Changing an antibody Fv against a Collinsella AraC/XylS-type protein

The target was an HTH araC/xylS-type domain-containing protein from Collinsella.

Target sequence: MLADLCAALITHLIRSNEPDIASQESVKKDSELVGRIHEYVAQHYREGRLSALADELGYDTSYLSAYIKRETAHTFKQLVNEERMRHAIRMLRNSQEPIYKIAQNVGISNLTQFYRRFHEYAGMTPQEYRTSPLR

Starting Fv, with the heavy and light chains each numbered sequentially: VH: EVQLQESGPSLVKPSQTLSLTCSVTGDSVTRGVWSWIRKFPGNKLEYMGYINKNGNTRYHPSLKSRISITRDTSKNQYYLQLNSVTTEDTATYYCARFNVNYWGQGTSVTVSS VL: DIVLTQSPATLSVTPGDSVSLSCRASQSVQDFVHWYQQKSHESPRLLIKYADESMSGIPSRFSGSGSGTDFTLSINSVETEDFGMYFCQQVYKSPYTFGGGTKLEIK

Predicted complex (target, then binder):
Amino acid sequence: MLADLCAALITHLIRSNEPDIASQESVKKDSELVGRIHEYVAQHYREGRLSALADELGYDTSYLSAYIKRETAHTFKQLVNEERMRHAIRMLRNSQEPIYKIAQNVGISNLTQFYRRFHEYAGMTPQEYRTSPLR
Amino acid sequence: EVQLQESGPSLVKPSQTLSLTCSVTGDSVTRGVWSWIRKFPGNKLEYMGYINKNGNTRYHPSLKSRISITRDTSKNQYYLQLNSVTTEDTATYYCARFNVNYWGQGTSVTVSS
Amino acid sequence: DIVLTQSPATLSVTPGDSVSLSCRASQSVQDFVHWYQQKSHESPRLLIKYADESMSGIPSRFSGSGSGTDFTLSINSVETEDFGMYFCQQVYKSPYTFGGGTKLEIK
């Protein structure tokens, strides 16, 4: 933890002290880091955890949490939930799988929570989504 | 920090079209469900409809023949158009993100000759 | 349309009292009810979603309960800032109708 925080602080200071070249490398580094965050979410939306991503990337968990919120306007949990809901929608459109199995497939074991999170995302229940002609 | 701000006319003549804009900062209109709600004199609230992340809309059935909700993703704005207004459309209009606590301040619209 | 009936229309209380506001739906909406507070000249504030899920930053004295057709918003030990209008909304089936509101006022 302390070593990870120190590494992040040192990286930040280096960027601040080398304006032209460091600025170009800093922008490229930040773009690549955001890309790695989205890739992790795309691959691990069923079971992924922020702490595991932080360990993989070599960052302090609190630092990475703030970074994700700043750069994407969303928390890690929100990014994961959005990915889960995108997959749920695809399954609702493209299969006749029971809704409880869709919830399990996207990593949500509590069916009540699946209905609520889907309703927040889509504006309607999963059942209504499946039976309605949505555009 | 997410902010929503309504803009548009405060006075509209009967039979004309009411057009309102919601400007969104701190979040993208391509994420989530974005609503229009109005409050009539006498504290009655009406959910008018929404536009979702795919651009699909759902409207209150009583308004379906004359309401349109659209968006411009490049400006991060979404819009309400209400055709053929009458004095019964006099209300405070709010834009809001559905199921979360992001609301505009509201804009008062009077429909009068 | 699903009709939501809120009662009482007005509730007069002294600060420190505990109160319950009722919302009754004309047909089952499962747990898809939201509760809002609206003070004069302000936008509505979402307090409770899905009958019992408190929004972040809402004082713990507010809680929600119910399912099906009968829903309750409880305020334990009302404070002076709690006075205003309270609305329920069903979000189960479009159109997502609101109740007529309960005015919470000082006795």
């Amino acid at each position: 933890m302390l070593a990870d925080l120190c590494a992040a602080l040192i990286t930040h200071l280096i960027r601040s002290n080398e304006p032209d070249i460091a600025s170009q490398e800093s922008v490229k580094k930040d773009s690549e880091l955001v890309g790695r965050i989205h890739e992790y979410v795309a691959q691990h939306y069923r079971e992924g955890r922020l702490s595991a991503l932080a360990d993989e990337l070599g960052y302090d968990t609190s630092y990475l949490s703030a970074y994700i919120k700043r750069e994407t306007a969303h928390t890690f949990k929100q990014l994961v939930n959005e990915e889960r809901m995108r997959h749920a929608i695809r399954m609702l459109r493209n299969s006749q799988e029971p809704i409880y199995k869709i919830a399990q497939n996207v990593g949500i074991s509590n069916l009540t929570q699946f209905y609520r999170r889907f309703h927040e995302y889509a504006g309607m229940t999963p059942q209504e989504y499946r039976t309605s002609p949505l555009r | 920090e997410v902010q929503l701000q309504e803009s548009g006319p405060s006075l509209v003549k009967p039979s004309q079209t009411l057009s309102l804009t919601c400007s969104v900062t701190g979040d993208s209109v391509t994420r989530g469900v974005w609503s229009w709600i109005r409050k009539f004199p006498g504290n009655k609230l009406e959910y008018m409809g929404y536009i979702n992340k795919n651009g699909n809309t759902r409207y209150h059935p009583s308004l379906k023949s004359r309401i349109s909700i659209t968006r411009d993703t490049s400006k991060n704005q979404y819009y309400l158009q209400l055709n053929s207004v009458t004095t019964e459309d006099t209300a405070t209009y709010y834009c809001a993100r559905f199921n979360v606590n992001y609301w505009g301040q509201g804009t008062s619209v009077t429909v009068s000759s | 349309d699903i009709v939501l009936t809120q009662s009482p229309a007005t509730l007069s209380v002294t600060p420190g009292d505990s109160v319950s506001l009722s919302c009754r739906a004309s047909q089952s909406v499962q747990d898809f009810v939201h509760w809002y507070q609206q003070k004069s000249h302000e936008s509505p504030r979402l307090l409770i979603k899905y009958a019992d899920e408190s929004m972040s930053g809402i004082p713990s004295r507010f809680s929600g309960s119910g399912s099906g057709t009968d829903f309750t918003l409880s305020i334990n030990s009302v404070e002076t800032e709690d006075f205003g209008m309270y609305f329920c909304q069903q979000v189960y089936k479009s159109p997502y109708t609101f109740g007529g509101g309960t005015k919470l006022e000082i006795k």

All structures here were predicted, and the binding outcomes were computed from them rather than measured.

The first variant combined light Y50F and D52E. Light Tyr50 had packed against and hydrogen-bonded to target Arg116, His119 and Glu120, while light Asp52 formed a salt bridge with that arginine. The pair was predicted to be harmless but no help, so the starting design stayed. The phenylalanine lost the hydroxyl's hydrogen bonds but kept the packing, and the glutamate kept the bridge. New heavy-chain contacts with target Ala122 and Gly123 may have compensated.

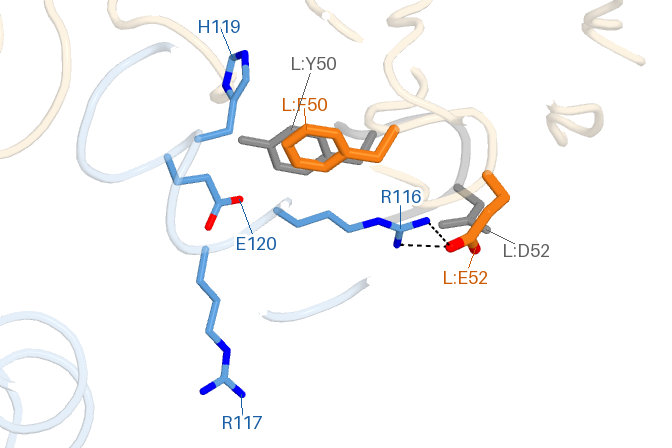
Light Y50F and D52E beside target Arg116, Arg117, His119 and Glu120, with old side chains gray, new ones orange and target residues blue. The close-ups each come from a single predicted structure, whose polar contacts are dashed; the text goes by what most predictions agree on, which may be fewer bonds.

Heavy N56Q lengthened an asparagine that hydrogen-bonded to the backbone of target Arg135. Predicted affinity was about the same, and the change was set aside. The glutamine only grazed the target, suggesting that the bond mattered little.

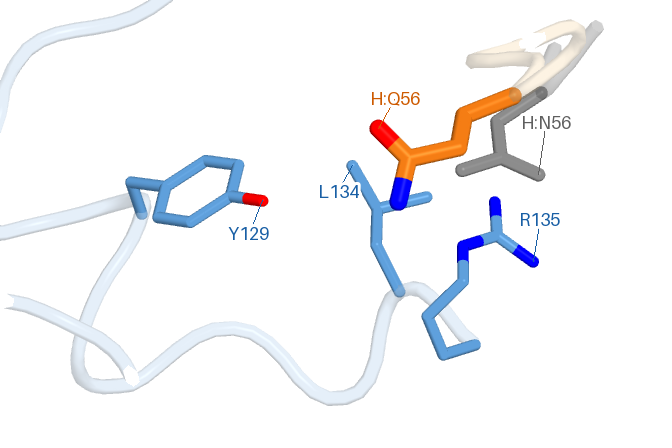
Heavy N56Q near target Tyr129, Leu134 and Arg135.

Heavy R58P came with light F32I. The arginine had touched target Met124 and paired with Glu128, and the phenylalanine had rested against target Tyr115, His119 and Thr125. This variant was expected to be a far weaker binder and was dropped. It could not be placed reliably on the target, and either change could have been responsible.

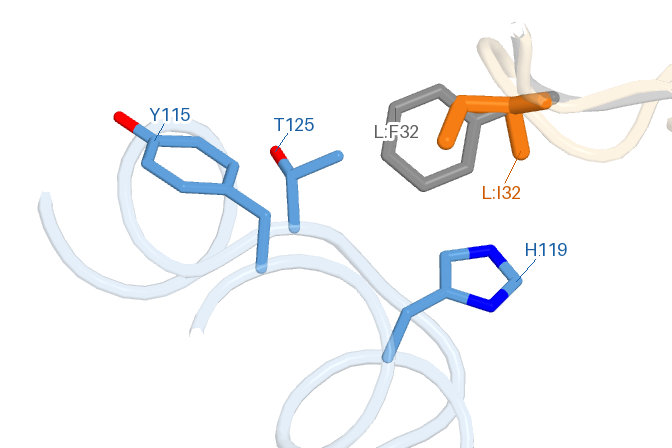
Light F32I laid onto the earlier design's pose, with target Tyr115, His119 and Thr125.

Heavy N56E put an acid in place of the asparagine bonded to target Arg135. It was predicted to be harmless, with no gain to carry forward. The glutamate formed a salt bridge with target Arg93 instead, apparently an even trade.

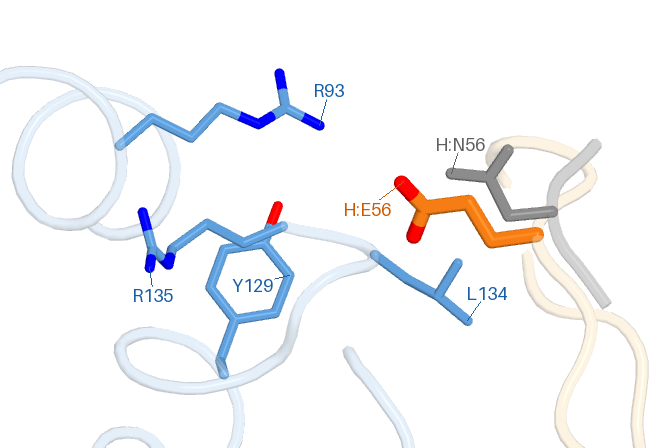
Heavy N56E with target Arg93, Tyr129 and Arg135.

Light D31S and V91Y replaced an aspartate paired with target Arg116 and a valine lying against target His119. Predicted affinity was lower, and neither was kept. The serine hydrogen-bonded to the arginine and the tyrosine preserved the valine's contacts, but heavy Asn99 lost its bond to target His119. Crowding there was one possible cause, though the changes were not separated.

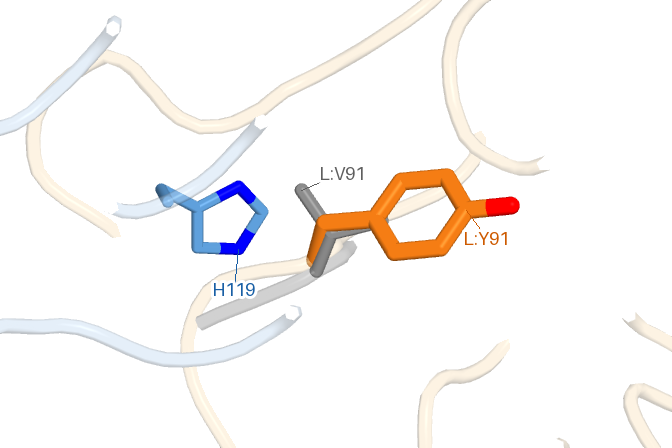
Light V91Y beside target His119.

Heavy R31L removed an arginine that leaned on target His74. Predicted affinity held level, and the starting design remained the best design so far. The leucine found no lasting contact, a loss perhaps offset by a new salt bridge from heavy Lys53 to target Glu82.

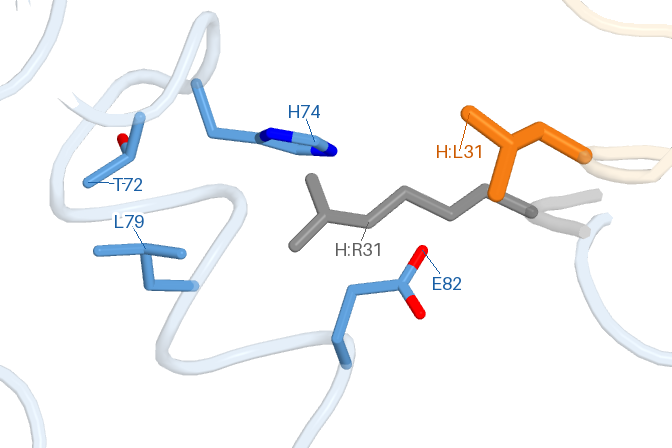
Heavy R31L near target Thr72, His74, Leu79 and Glu82.

Heavy N99Y enlarged a CDR-H3 residue that hydrogen-bonded to target His119 and touched Glu120. The change was predicted to be harmful and was discarded. The tyrosine kept both contacts and also packed against the histidine, while heavy Phe98 lost its own contact there. The new ring may have displaced its neighbor.

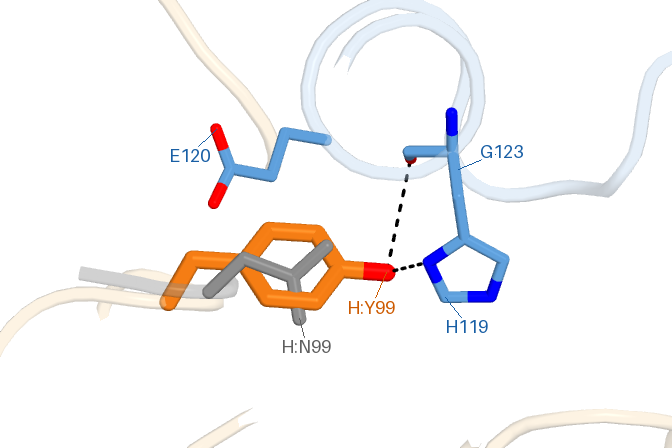
Heavy N99Y with target His119, Glu120 and Gly123.

Heavy Y50L and light Y50K replaced a tyrosine on each chain. The heavy one had only brushed target Ala122 through Met124, whereas the light one engaged target Arg116, His119 and Glu120. Predicted affinity was far lower, so both tyrosines stayed. No reliable pose emerged, although trading a ring for a positive charge beside target arginines could plausibly be costly.

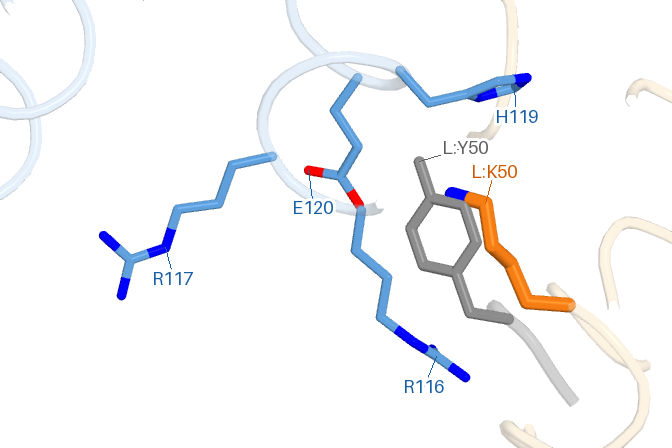
Light Y50K with target Arg116, Arg117, His119 and Glu120.

Light D31Q exchanged the aspartate bridging to target Arg116 for a longer, neutral amide. This was predicted to be helpful, and the variant became the best design so far. The glutamine both hydrogen-bonded to the arginine and packed against it, suggesting that reach and fit counted for more here than charge.

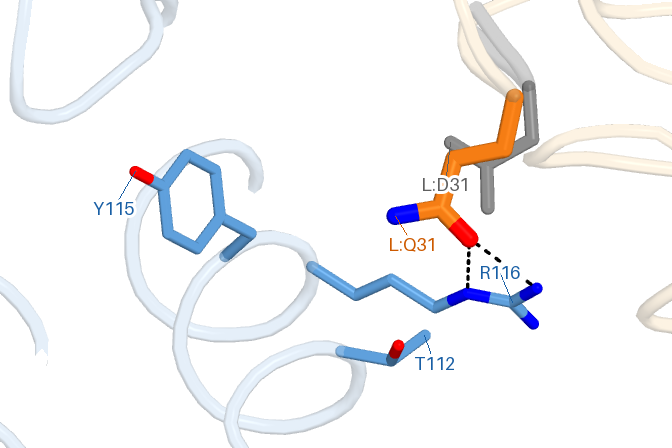
Light D31Q beside target Thr112, Tyr115 and Arg116.

On that background, heavy N99Q extended the asparagine that bonded to the side chain and backbone of target His119 and touched Glu120. The result was expected to be a weaker binder and was not kept. The glutamine lost the backbone bond, probably because its extra carbon pushed the amide out of position.

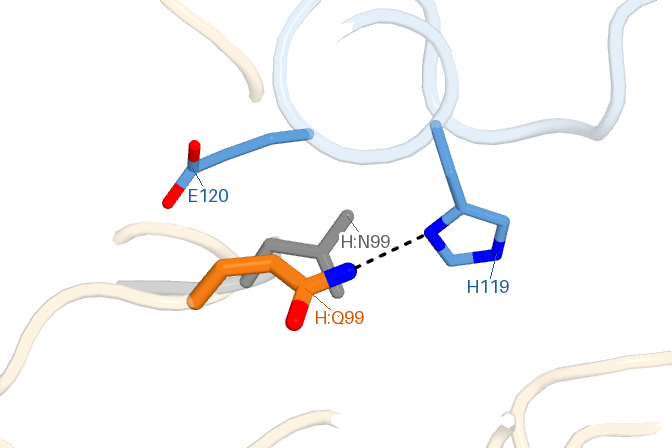
Heavy N99Q beside target His119 and Glu120.

Light F32Y added a hydroxyl to the ring that had lain against target Tyr115, His119 and Thr125. It was predicted to be very harmful, and phenylalanine stayed. With no dependable pose, contacts could not explain the result, but the site may have lacked room for a polar tip.

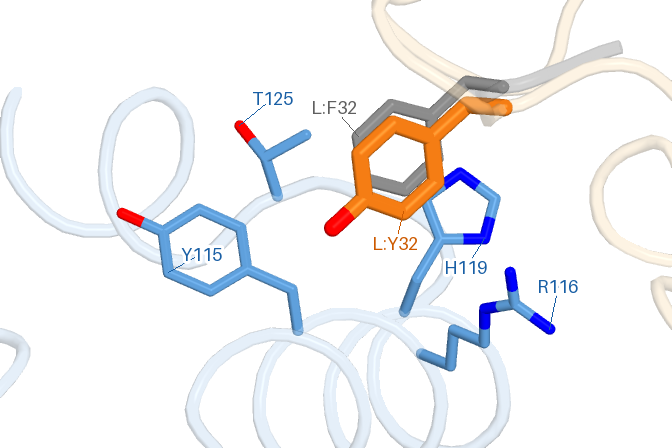
Light F32Y laid onto the earlier design's pose, with target Tyr115, Arg116, His119 and Thr125.

Heavy K53F and N99G came together. The lysine had touched target Tyr121 and bonded to its backbone, while the asparagine engaged target His119 and Glu120. Predicted affinity was higher, and both changes were carried forward. The pose shifted, with heavy Phe53 settling among target Ile89, Tyr121, Ala122 and Tyr129, and heavy Arg31 pairing with target Glu82. The glycine hardly reached the target. An aromatic ring likely suited this hydrophobic patch, and glycine may have allowed the shift, but neither could be credited alone.

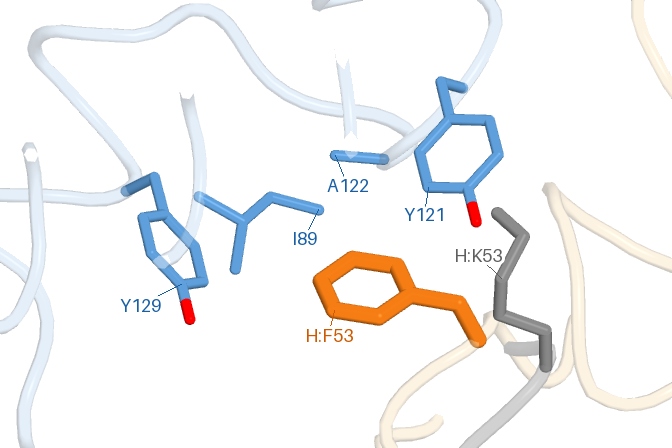
Heavy K53F with target Ile89, Tyr121, Ala122 and Tyr129.

Heavy Y50T was paired with light Y50H. The heavy tyrosine now touched and hydrogen-bonded to target Gly123, and the light one still bonded to target Arg116, His119 and Glu120. Expected to be a much weaker binder than the best design so far, the variant was dropped. In a shifted pose, the threonine had no stable contact, and the histidine kept its bond to target His119 but lost those to Arg116 and Glu120. Both side chains may have been too short.

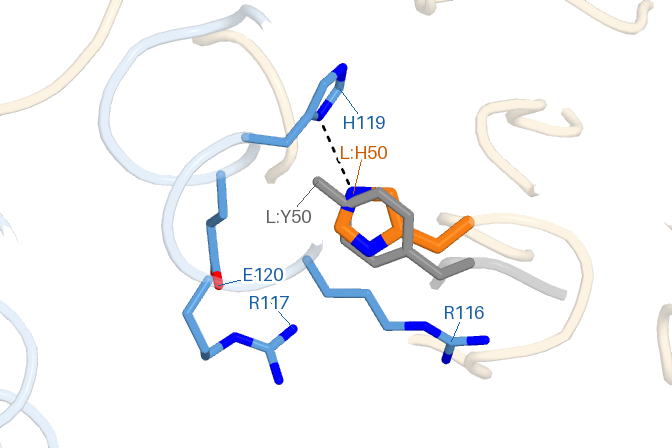
Light Y50H with target Arg116, Arg117, His119 and Glu120.

Light E53Y replaced a glutamate that formed salt bridges with target Arg116 and Arg117. Predicted affinity fell sharply, so the glutamate stayed. The tyrosine merely skimmed target Arg116 and the pose moved, suggesting that the negative charge had helped anchor the light chain.

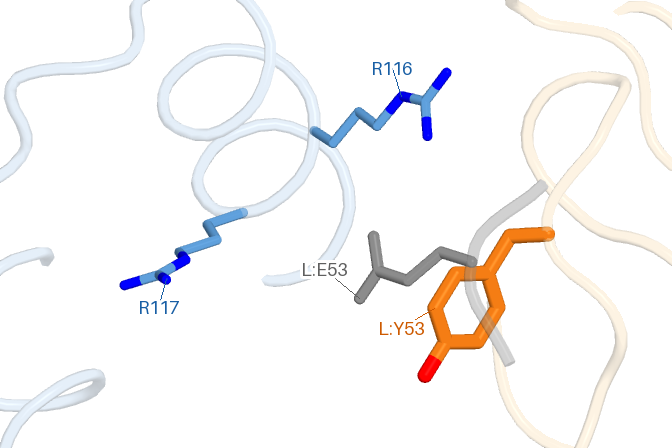
Light E53Y beside target Arg116 and Arg117.

Heavy N54G and F98L changed an asparagine that grazed target Tyr129 and Arg135 and a ring pressed against target His119 and Glu120. Together they were predicted to be harmful and were left behind. The glycine made no consistent contact, and the leucine scarcely reached target Glu120. Lost aromatic packing was a plausible cause, though it was not isolated.

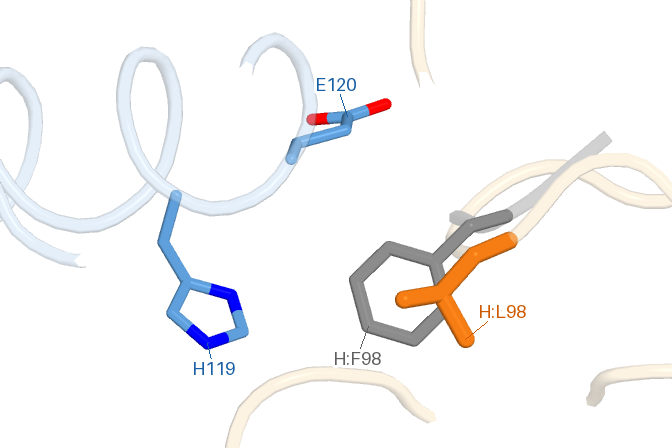
Heavy F98L beside target His119 and Glu120.

Heavy T30L accompanied light E53F. The threonine had lightly touched target Tyr121, while the glutamate bridged target Arg116 and Arg117. Predicted affinity was much lower, and neither was adopted. The leucine found no steady partner, the phenylalanine made only glancing contact, and the pose shifted. The resemblance to light E53Y pointed to the missing charge.

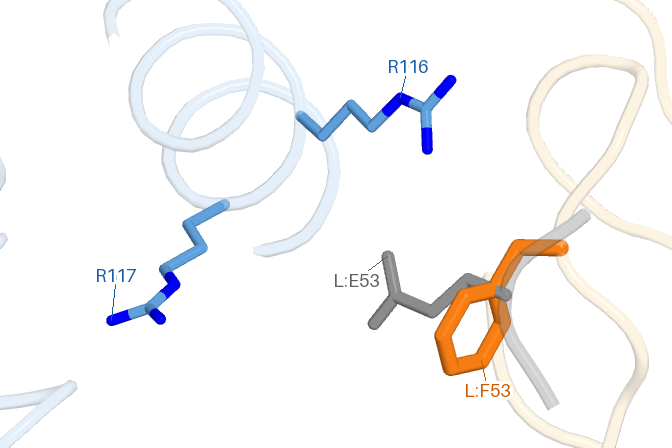
Light E53F beside target Arg116 and Arg117.

Light Y96F removed a hydroxyl that bonded to the backbone of target Gly123. The variant was expected to be a stronger binder and became the best design so far. The ring only brushed target His119 and Gly123. Elsewhere, the backbone of heavy Gly26 gained a hydrogen bond to target His74, and heavy Arg31 lost its bridge to target Glu82. These contacts did not clearly explain the gain.

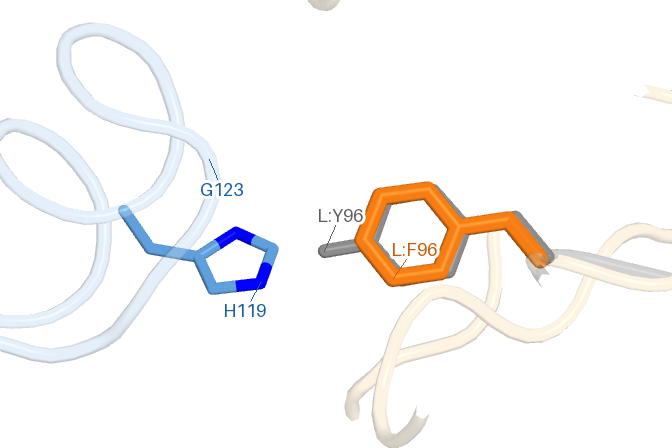
Light Y96F near target His119 and Gly123.

The overall best design carried heavy K53F and N99G with light D31Q and Y96F. Its interface was modelled with confidence, and its predicted affinity was far higher than that of the start.

Final sequence: VH: EVQLQESGPSLVKPSQTLSLTCSVTGDSVTRGVWSWIRKFPGNKLEYMGYINFNGNTRYHPSLKSRISITRDTSKNQYYLQLNSVTTEDTATYYCARFGVNYWGQGTSVTVSS VL: DIVLTQSPATLSVTPGDSVSLSCRASQSVQQFVHWYQQKSHESPRLLIKYADESMSGIPSRFSGSGSGTDFTLSINSVETEDFGMYFCQQVYKSPFTFGGGTKLEIK

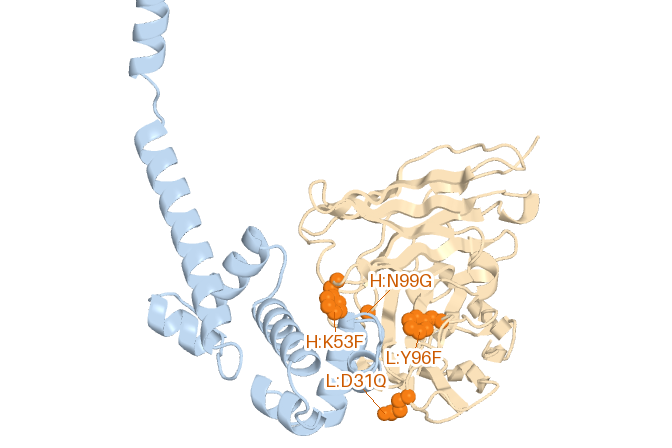
The whole final complex, with the target pale blue, the binder pale orange and side chains that differ from the start as orange spheres.

The predictions favored a light chain gathered around target Arg116, Arg117, His119 and Glu120. That meant acids at light 52 and 53, a glutamine at light 31, and tyrosine or phenylalanine at light 50. Near target His119, they preferred phenylalanine to tyrosine at light 32 and 96. On the heavy chain, the favored design kept Phe98 against that same target helix and combined a glycine at heavy 99 with heavy Phe53, which covered the hydrophobic patch around target Tyr121. Heavy 31 and 56 tolerated the changes tried on the starting design.

The clearest things to avoid, by these predictions, were an aromatic ring in place of the acid at light 53, a hydroxyl on light Phe32, and side chains larger than asparagine at heavy 99. Replacing heavy and light Tyr50 together was also predicted to be very harmful.